An arginine juts from one helix of this target, a flexible, positively charged side chain among leucine, valine and methionine neighbours. The target is an anti-sigma factor antagonist from Acetobacteraceae, and the binder is a nanobody. Every structure and every effect on binding described here came from computer prediction, with nothing measured.

Target sequence: MDLAFETLPSGALCIALTGRLDITGASAVELRFTALAAGHKAVVVDMDGVEFMASMGLRLLVMAARAANSKGGRLVLWRPRPVVADVITTSGLDALLPMVTELSEAESRVQA

Starting nanobody: QVQLVESGGGSVQAGGSLRLSCAASGNIFSIFIMGWFRQGPGKEREGVASISIDSGRTYYTDSVKGRFTISQDNAKNTIYLQMNSLKPEDTAMYFCAGSDDINSPLLGPNDDYYWGRGTQVTVSS

Predicted complex (target, then binder):
């Protein structure tokens, strides 16, 4: 599991995750991911590179979303693959972890 | 450290109602699920109802479905258990519990949960 980030022209932070969000993958990025999510008001998480997500990965995303929300920020998931999106939907977490397919929509949601 | 404080227990006649409250305080950021357990005289502690803090999904043990309702007020970090149509079999010490496991339905007892001290509910026939 690799983590990269960049600031978008809108000022939003884009965090790109690549690999598997299992126990090992989530642990490998937890400190960096959580710190970045808590430190910015507008966070877009690029999920296109995430092949698989287990419960530990879901926990990571929820904690990051809570951290962002507690500081008045917003976090949105951009382009999660169907297998990952299904985990979020079946867990009932769509409202906390909004998912979009277009970057422009992700940016609009985090800037509102 | 997390503190869970129950209130609202008491004695009622069969068919009556009670509403339990559990206020959470302290470092509650990592609590994903809260719920209620109960322990009757000479019995093991059993899960009653739980609620996912983030999704609002609820779970109930079969013996209370349709009679008990769990709810939350996230602004107050509080969950409630509305207990209607109470039966003598509902007599127990009721415990608030919290879990840092996002997938736990809080149905089996676990020493790793956060626990309140309990509030007594007594239902007379």
């Amino acid at each position: 599991m690799d983590l990269a980030f960049e600031t978008l022209p809108s000022g939003a932070l884009c965090i790109a995750l690549t690999g598997r969000l299992d126990i090992t993958g989530a642990s490998a990025v937890e400190l960096r991911f959580t710190a970045l999510a808590a430190g910015h008001k507008a966070v877009v998480v690029d999920m296109d590179g995430v092949e698989f997500m287990a419960s530990m990965g879901l926990r990571l995303l929820v904690m990051a979303a809570r951290a962002a929300n507690s500081k008045g920020g917003r976090l949105v998931l951009w382009r999660p693959r169907p297998v990952v999106a299904d985990v979020i939907t079946t867990s009932g977490l769509d409202a906390l972890l909004p998912m979009v397919t277009e970057l422009s929509e992700a940016e609009s949601r985090v800037q509102a | 450290q997390v503190q869970l404080v129950e209130s609202g227990g008491g004695s009622v006649q069969a068919g009556g109602s009670l509403r339990l409250s559990c206020a959470a305080s302290g470092n509650i950021f990592s609590i994903f699920i809260m719920g209620w357990f109960r322990q009757g005289p000479g019995k093991e502690r059993e899960g009653v109802a739980s609620i996912s803090i983030d999704s609002g999904r609820t779970y109930y043990t079969d013996s209370v479905k349709g009679r008990f309702t769990i709810s939350q007020d996230n602004a107050k970090n509080t969950i409630y258990l509305q207990m209607n149509s109470l039966k003598p079999e509902d007599t127990a010490m009721y415990f608030c519990a919290g879990s840092d496991d996002i997938n736990s339905p809080l149905l089996g007892p676990n020493d790793d949960y956060y626990w309140g001290r309990g509030t007594q509910v007594t239902v007379s026939s």

Residues are numbered sequentially along each chain, without an antibody numbering scheme. Each round was compared with the parent sequence, meaning the best design up to that point. The starting nanobody could not be placed on the target with confidence.

### Round 1: positions 29, 54 and 57

Mutating the nanobody's phenylalanine 29 to tyrosine in CDR1, along with aspartate 54 to isoleucine and arginine 57 to glutamine in CDR2, reduced predicted binding. This added a hydroxyl and removed two charges, but neither version had a reliable pose, so no contact could explain the drop.

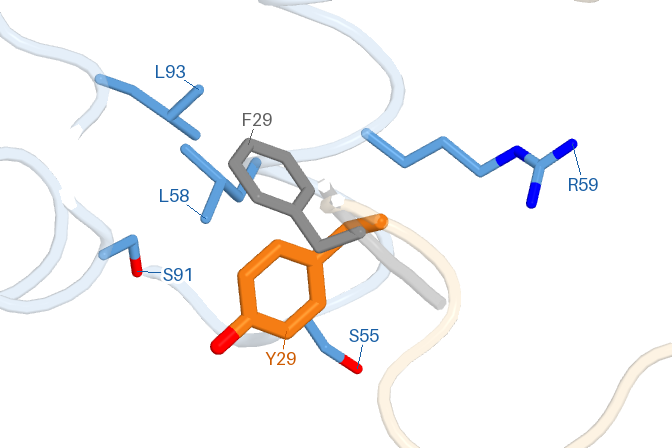
Phenylalanine 29 to tyrosine near target Leu58, Arg59 and Leu93, with the old binder laid onto the new pose (old side chain gray, new one orange, target residues blue). These views use one predicted model apiece and draw its polar contacts as dashes; some don't hold up in repeat predictions, and the text doesn't count them.

### Round 2: position 32

Changing phenylalanine 32 to tryptophan in CDR1 reduced predicted binding. The placement stayed uncertain. The larger ring may have been harder to accommodate, though there were no dependable contacts to confirm that.

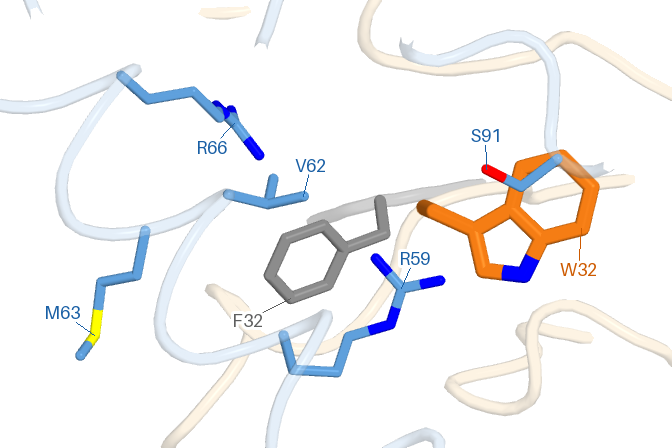
Phenylalanine 32 to tryptophan, with target Arg59, Val62, Met63 and Arg66.

### Round 3: positions 53, 55 and 102

With isoleucine 53 to leucine and serine 55 to threonine in CDR2, plus isoleucine 102 to threonine in CDR3, predicted binding was reduced. The CDR2 mutations were conservative, while the third made a hydrophobic position smaller and more polar. No trustworthy pose emerged to show which mattered.

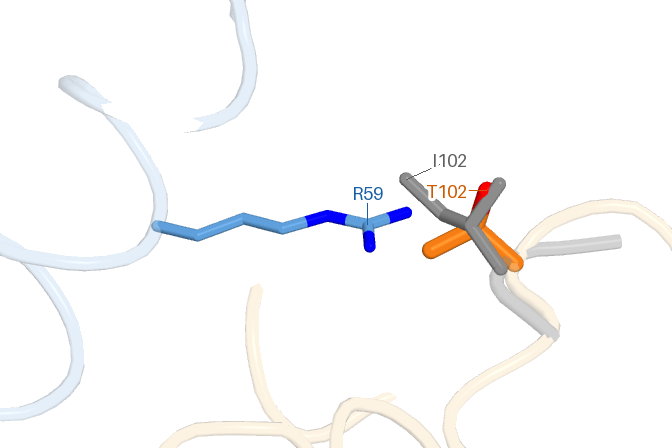
Isoleucine 102 to threonine beside target Arg59, with the old binder laid onto the new pose.

### Round 4: positions 30 and 32

Two CDR1 mutations, serine 30 to glutamine and phenylalanine 32 to tyrosine, together reduced predicted binding. One lengthened a polar side chain and the other put a hydroxyl on the ring. The interface remained unresolved, and so did the cause.

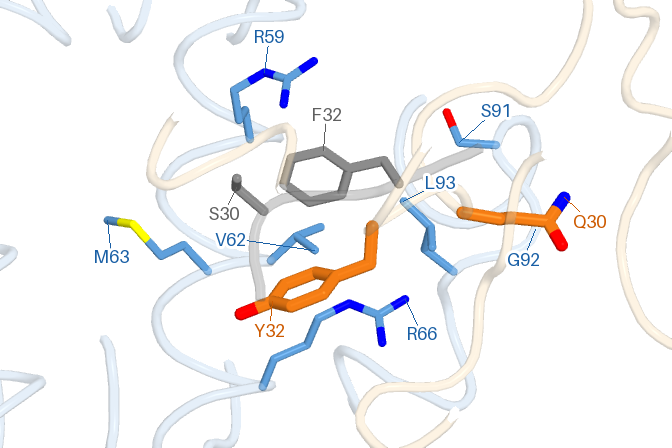
Serine 30 to glutamine and phenylalanine 32 to tyrosine, with target Arg59, Val62, Met63 and Arg66.

### Round 5: positions 53, 100 and 102

Isoleucine 53 to leucine in CDR2, combined with aspartate 100 to asparagine and isoleucine 102 to valine in CDR3, left predicted binding reduced. CDR3 lost a negative charge and a little hydrophobic bulk, but the model was again too uncertain to link either to the result.

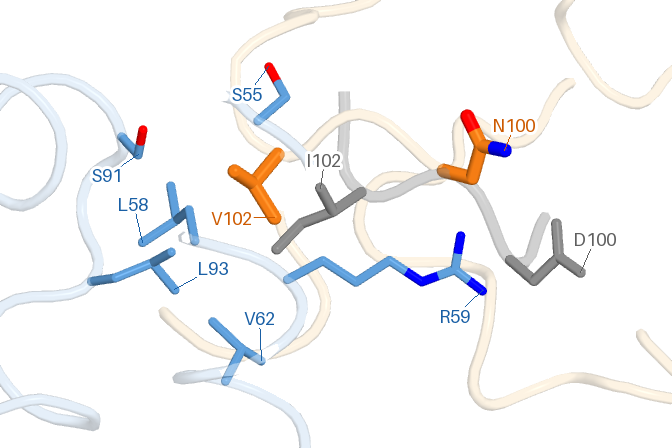
Aspartate 100 to asparagine and isoleucine 102 to valine, with target Ser55, Leu58, Arg59 and Val62.

### Round 6: position 55

After the nanobody's serine 55 to alanine mutation, predicted binding was essentially unchanged. Removing this CDR2 hydroxyl did not settle the pose, and the starting design remained the parent sequence.

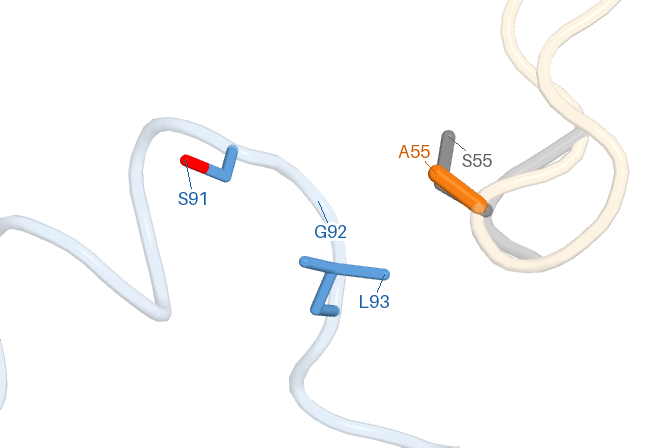
Serine 55 to alanine, with target Ser91, Gly92 and Leu93.

### Round 7: position 103

Asparagine 103 to leucine, in CDR3, improved predicted binding. The nanobody now took up a credible position, with its Leu103 resting against target Ser55. Leucine is close to asparagine in size but has no amide needing hydrogen-bond partners, so it was probably easier to bury at this end of the target helix. This design became the parent sequence.

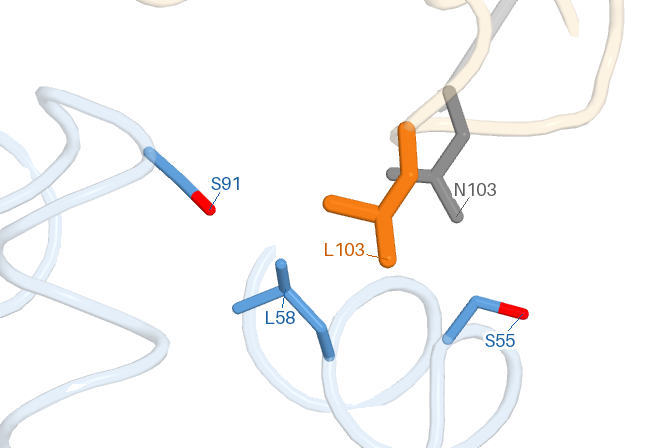
Asparagine 103 to leucine, with target Ser55, Leu58 and Ser91.

### Round 8: position 55

On the new parent sequence, serine 55 to alanine left predicted binding about the same. The nanobody's serine had sat against target Gly92, and alanine touched both Gly92 and Leu93. Either small side chain seemed to fit beside this target loop. The extra contact brought no clear benefit, and the mutation was not kept.

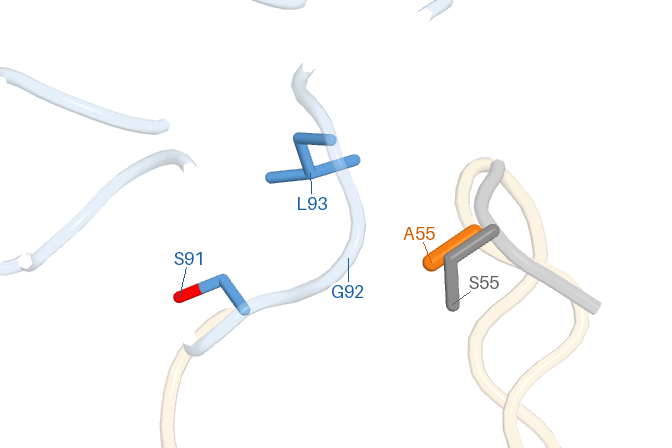
Serine 55 to alanine, with target Ser91, Gly92 and Leu93.

### Round 9: positions 57, 100 and 101

Arginine 57 to glycine in CDR2, with aspartate 100 to tyrosine and aspartate 101 to serine in CDR3, greatly reduced predicted binding.

In the parent sequence, the nanobody's Arg57 had hydrogen-bonded to the backbone of target Thr90 and leaned on Ser91. Its Asp100 had formed a salt bridge with target Arg59, while its Asp101 only grazed target Ser55. The mutant had no well-defined pose. Losing two polar anchors at once was a plausible cause, but their effects could not be separated.

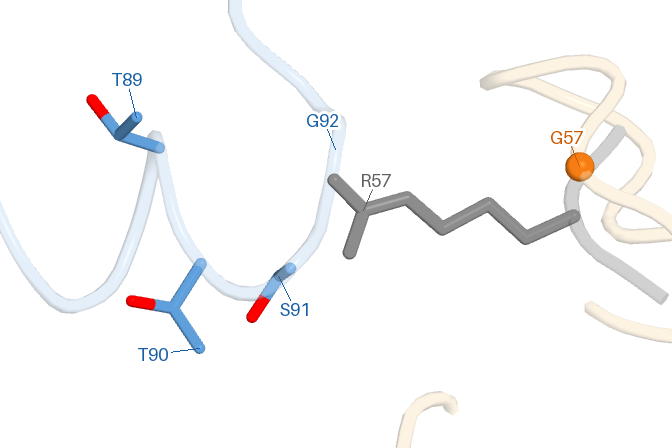
Arginine 57 to glycine, with target Thr89, Thr90, Ser91 and Gly92.

### Round 10: positions 32, 53 and 103

When phenylalanine 32 to glutamine, isoleucine 53 to leucine and leucine 103 to glycine were combined, predicted binding was sharply reduced.

The nanobody's Phe32 had lain across target Arg59, Val62, Met63 and Arg66, where valine, methionine and the arginines' carbon stems offered a good surface for a flat ring. Its Leu103 had met target Ser55, and its Ile53 had just brushed Arg66. Afterwards no placement was convincing, probably because hydrophobic packing had been removed in two places.

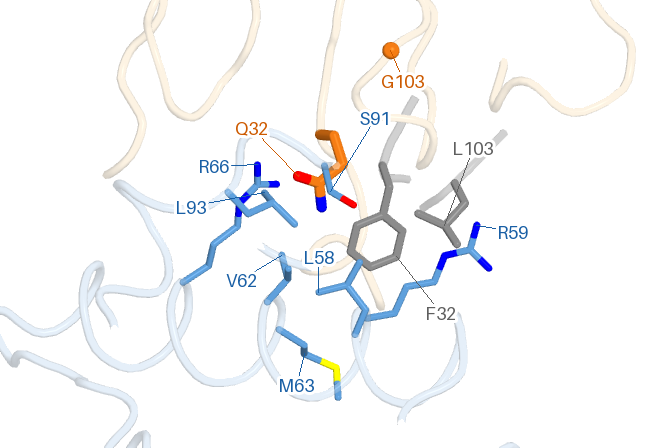
Phenylalanine 32 to glutamine and leucine 103 to glycine, with target Leu58, Arg59, Val62, Met63 and Arg66.

### Round 11: positions 55, 101 and 106

Serine 55 to alanine in CDR2, joined by aspartate 101 to glutamate and leucine 106 to isoleucine in CDR3, improved predicted binding.

The nanobody's Ala55 kept the serine's contact with target Gly92. Glu101 gave up the aspartate's faint touch on target Ser55, and position 106 had no lasting contact before or after. However, the backbone of the nanobody's Asp100 gained a hydrogen bond to target Arg59. Since alanine alone had been neutral, a subtle shift in CDR3 was a possible explanation, though no single mutation could be credited. All three entered the parent sequence.

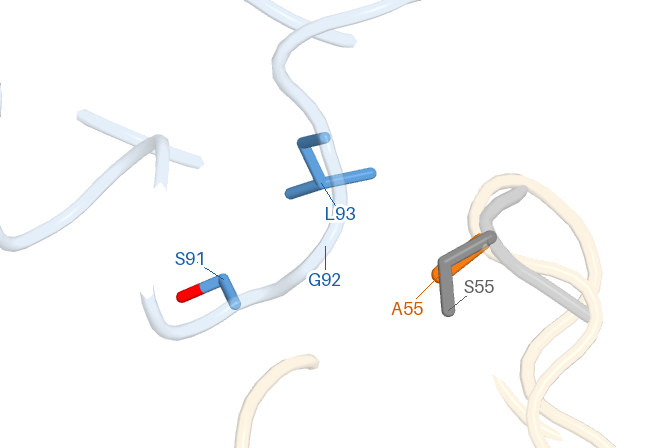
Serine 55 to alanine, with target Ser91, Gly92 and Leu93.

### Round 12: positions 32 and 57

Pairing phenylalanine 32 to tyrosine with arginine 57 to methionine strongly reduced predicted binding. The nanobody's Phe32 had covered the target helix from Arg59 to Arg66, and its Arg57 had bonded to the Thr90 backbone. The mutant could no longer be positioned reliably. Methionine cannot donate a side-chain hydrogen bond, and tyrosine's hydroxyl may have suited the nonpolar patch poorly, so either could have contributed.

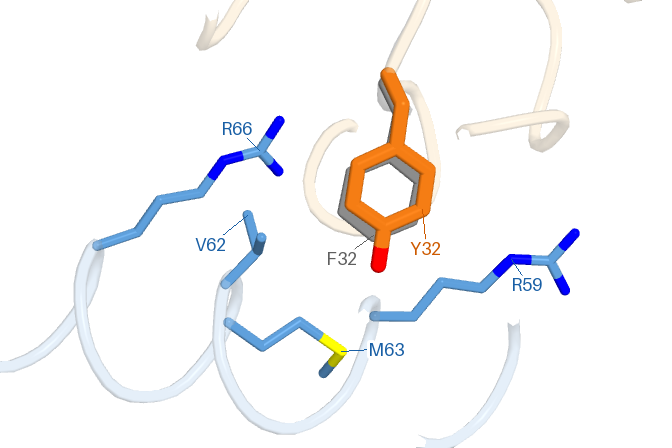
Phenylalanine 32 to tyrosine, with target Arg59, Val62, Met63 and Arg66.

### Round 13: positions 32 and 103

With phenylalanine 32 to tyrosine and leucine 103 to glycine, predicted binding was heavily reduced. The old residues had packed on the target's Arg59 to Arg66 stretch and its Ser55, respectively, and the new pair yielded no dependable pose. Glycine removed the leucine side chain and may also have loosened CDR3, so tyrosine could not be singled out.

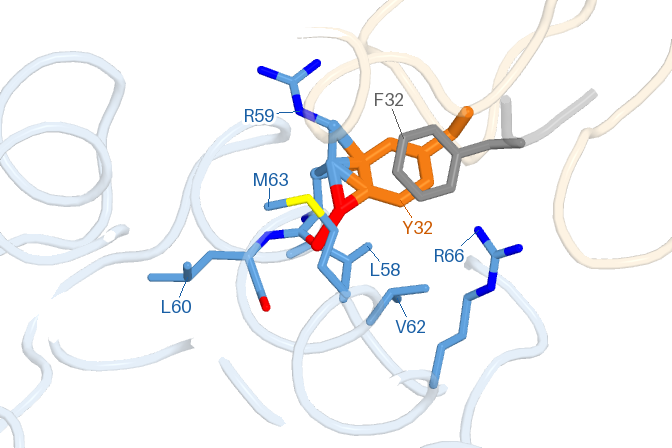
Phenylalanine 32 to tyrosine, with target Arg59, Val62, Met63 and Arg66.

### Round 14: position 103

Reverting leucine 103 to asparagine reduced predicted binding. The nanobody's residue 103 traded its packing on target Ser55 for a hydrogen bond to target Ser91. Elsewhere, its Asp54 gained contact with target Val62, while its Asp100 lost the backbone hydrogen bond to target Arg59. The new contacts apparently did not repay those losses. As in round 7, a direct comparison favored leucine, and it stayed.

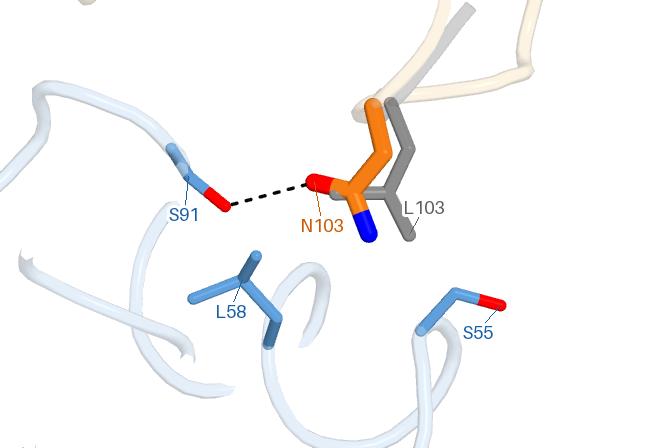
Leucine 103 to asparagine, with target Ser55, Leu58 and Ser91.

### Round 15: positions 29, 100 and 102

Phenylalanine 29 to threonine, aspartate 100 to leucine and isoleucine 102 to tyrosine together reduced predicted binding by a wide margin.

The backbones of the nanobody's Phe29 and Asp100 had hydrogen-bonded to target Arg66 and Arg59, respectively, and its Ile102 had nestled against target Ser55, Leu58, Arg59 and Val62. Backbone bonds can survive a substitution, but here the whole pose became uncertain. Tyrosine may have crowded the isoleucine's niche, and leucine offered no negative charge to Arg59. Neither explanation was tested alone.

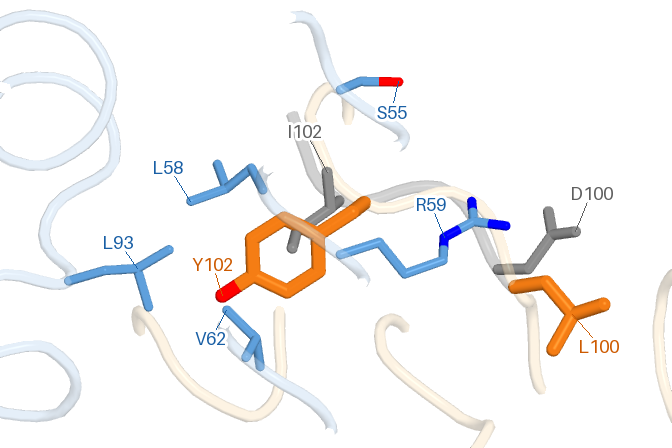
Aspartate 100 to leucine and isoleucine 102 to tyrosine, with target Ser55, Leu58, Arg59 and Val62.

### Round 16: positions 33 and 110

Isoleucine 33 to threonine in CDR1 and asparagine 110 to glycine in CDR3 improved predicted binding. Neither position made a persistent target contact before or after. The nanobody's Asp54 gained packing against target Val62, but that had also appeared in round 14, so the contacts did not really explain the gain. An indirect effect on loop shape was possible. Both mutations were kept.

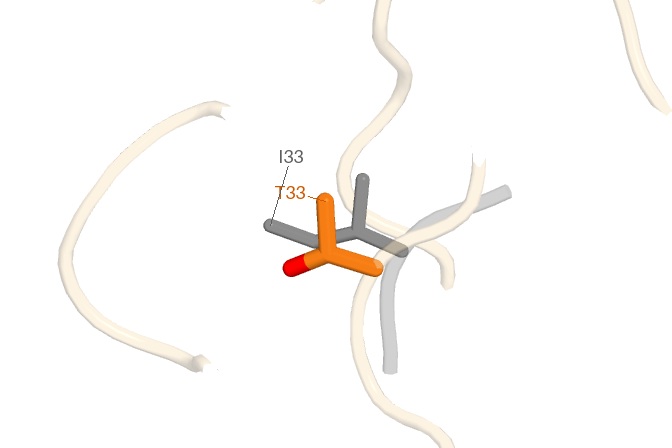
Isoleucine 33 to threonine, with no target residue close enough to be drawn.

### The best design and what the target wants

Round 16 gave the best design overall, with predicted binding greatly improved over the start, although the modelled interface was only moderately certain. It carried Thr33, Ala55, Glu101, Leu103, Ile106 and Gly110.

Final nanobody: QVQLVESGGGSVQAGGSLRLSCAASGNIFSIFTMGWFRQGPGKEREGVASISIDAGRTYYTDSVKGRFTISQDNAKNTIYLQMNSLKPEDTAMYFCAGSDEILSPILGPGDDYYWGRGTQVTVSS

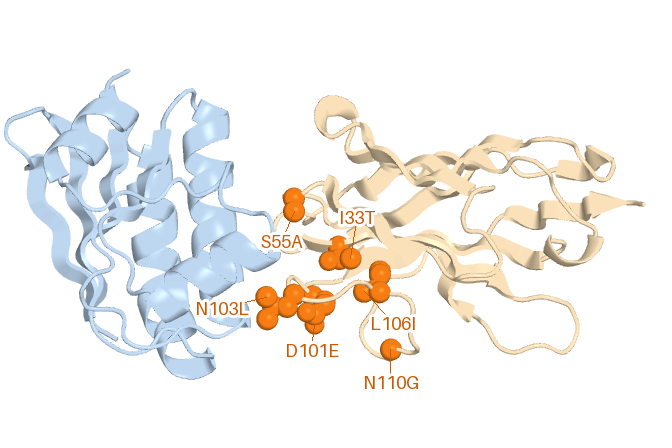
The final complex, with the target pale blue, the nanobody pale orange and the side chains that differ from the start as orange spheres.

The predictions favored hydrophobic cover along the target helix from Ser55 to Arg66. The best-supported choice was leucine at nanobody position 103, against target Ser55. Beside it, the branched Ile102 fitted against target Ser55, Leu58, Arg59 and Val62. The nanobody's Phe32 spread its plain aromatic ring over target Arg59, Val62, Met63 and Arg66, and its Phe29 added packing on Met63.

Around that patch, the models favored an acidic partner for each target arginine. The nanobody's Asp100 held Arg59 through a salt bridge and a backbone hydrogen bond. Its Asp54 paired with Arg66 and touched target Val62 and Leu96, while the backbones of its Phe29 and Ile31 also bonded to Arg66. Farther along the target, the Thr90 backbone took a hydrogen bond from the nanobody's long donor, Arg57, and Gly92 accepted either serine or alanine at nanobody position 55.

The predictions argued most directly against asparagine at nanobody position 103 and tryptophan at 32. They also disfavored every design that put glycine at 103, put tyrosine or glutamine at 32, replaced Ile102, or removed the charge at 54, 57 or 100. Those mutations always came with others, so each is a weaker warning on its own.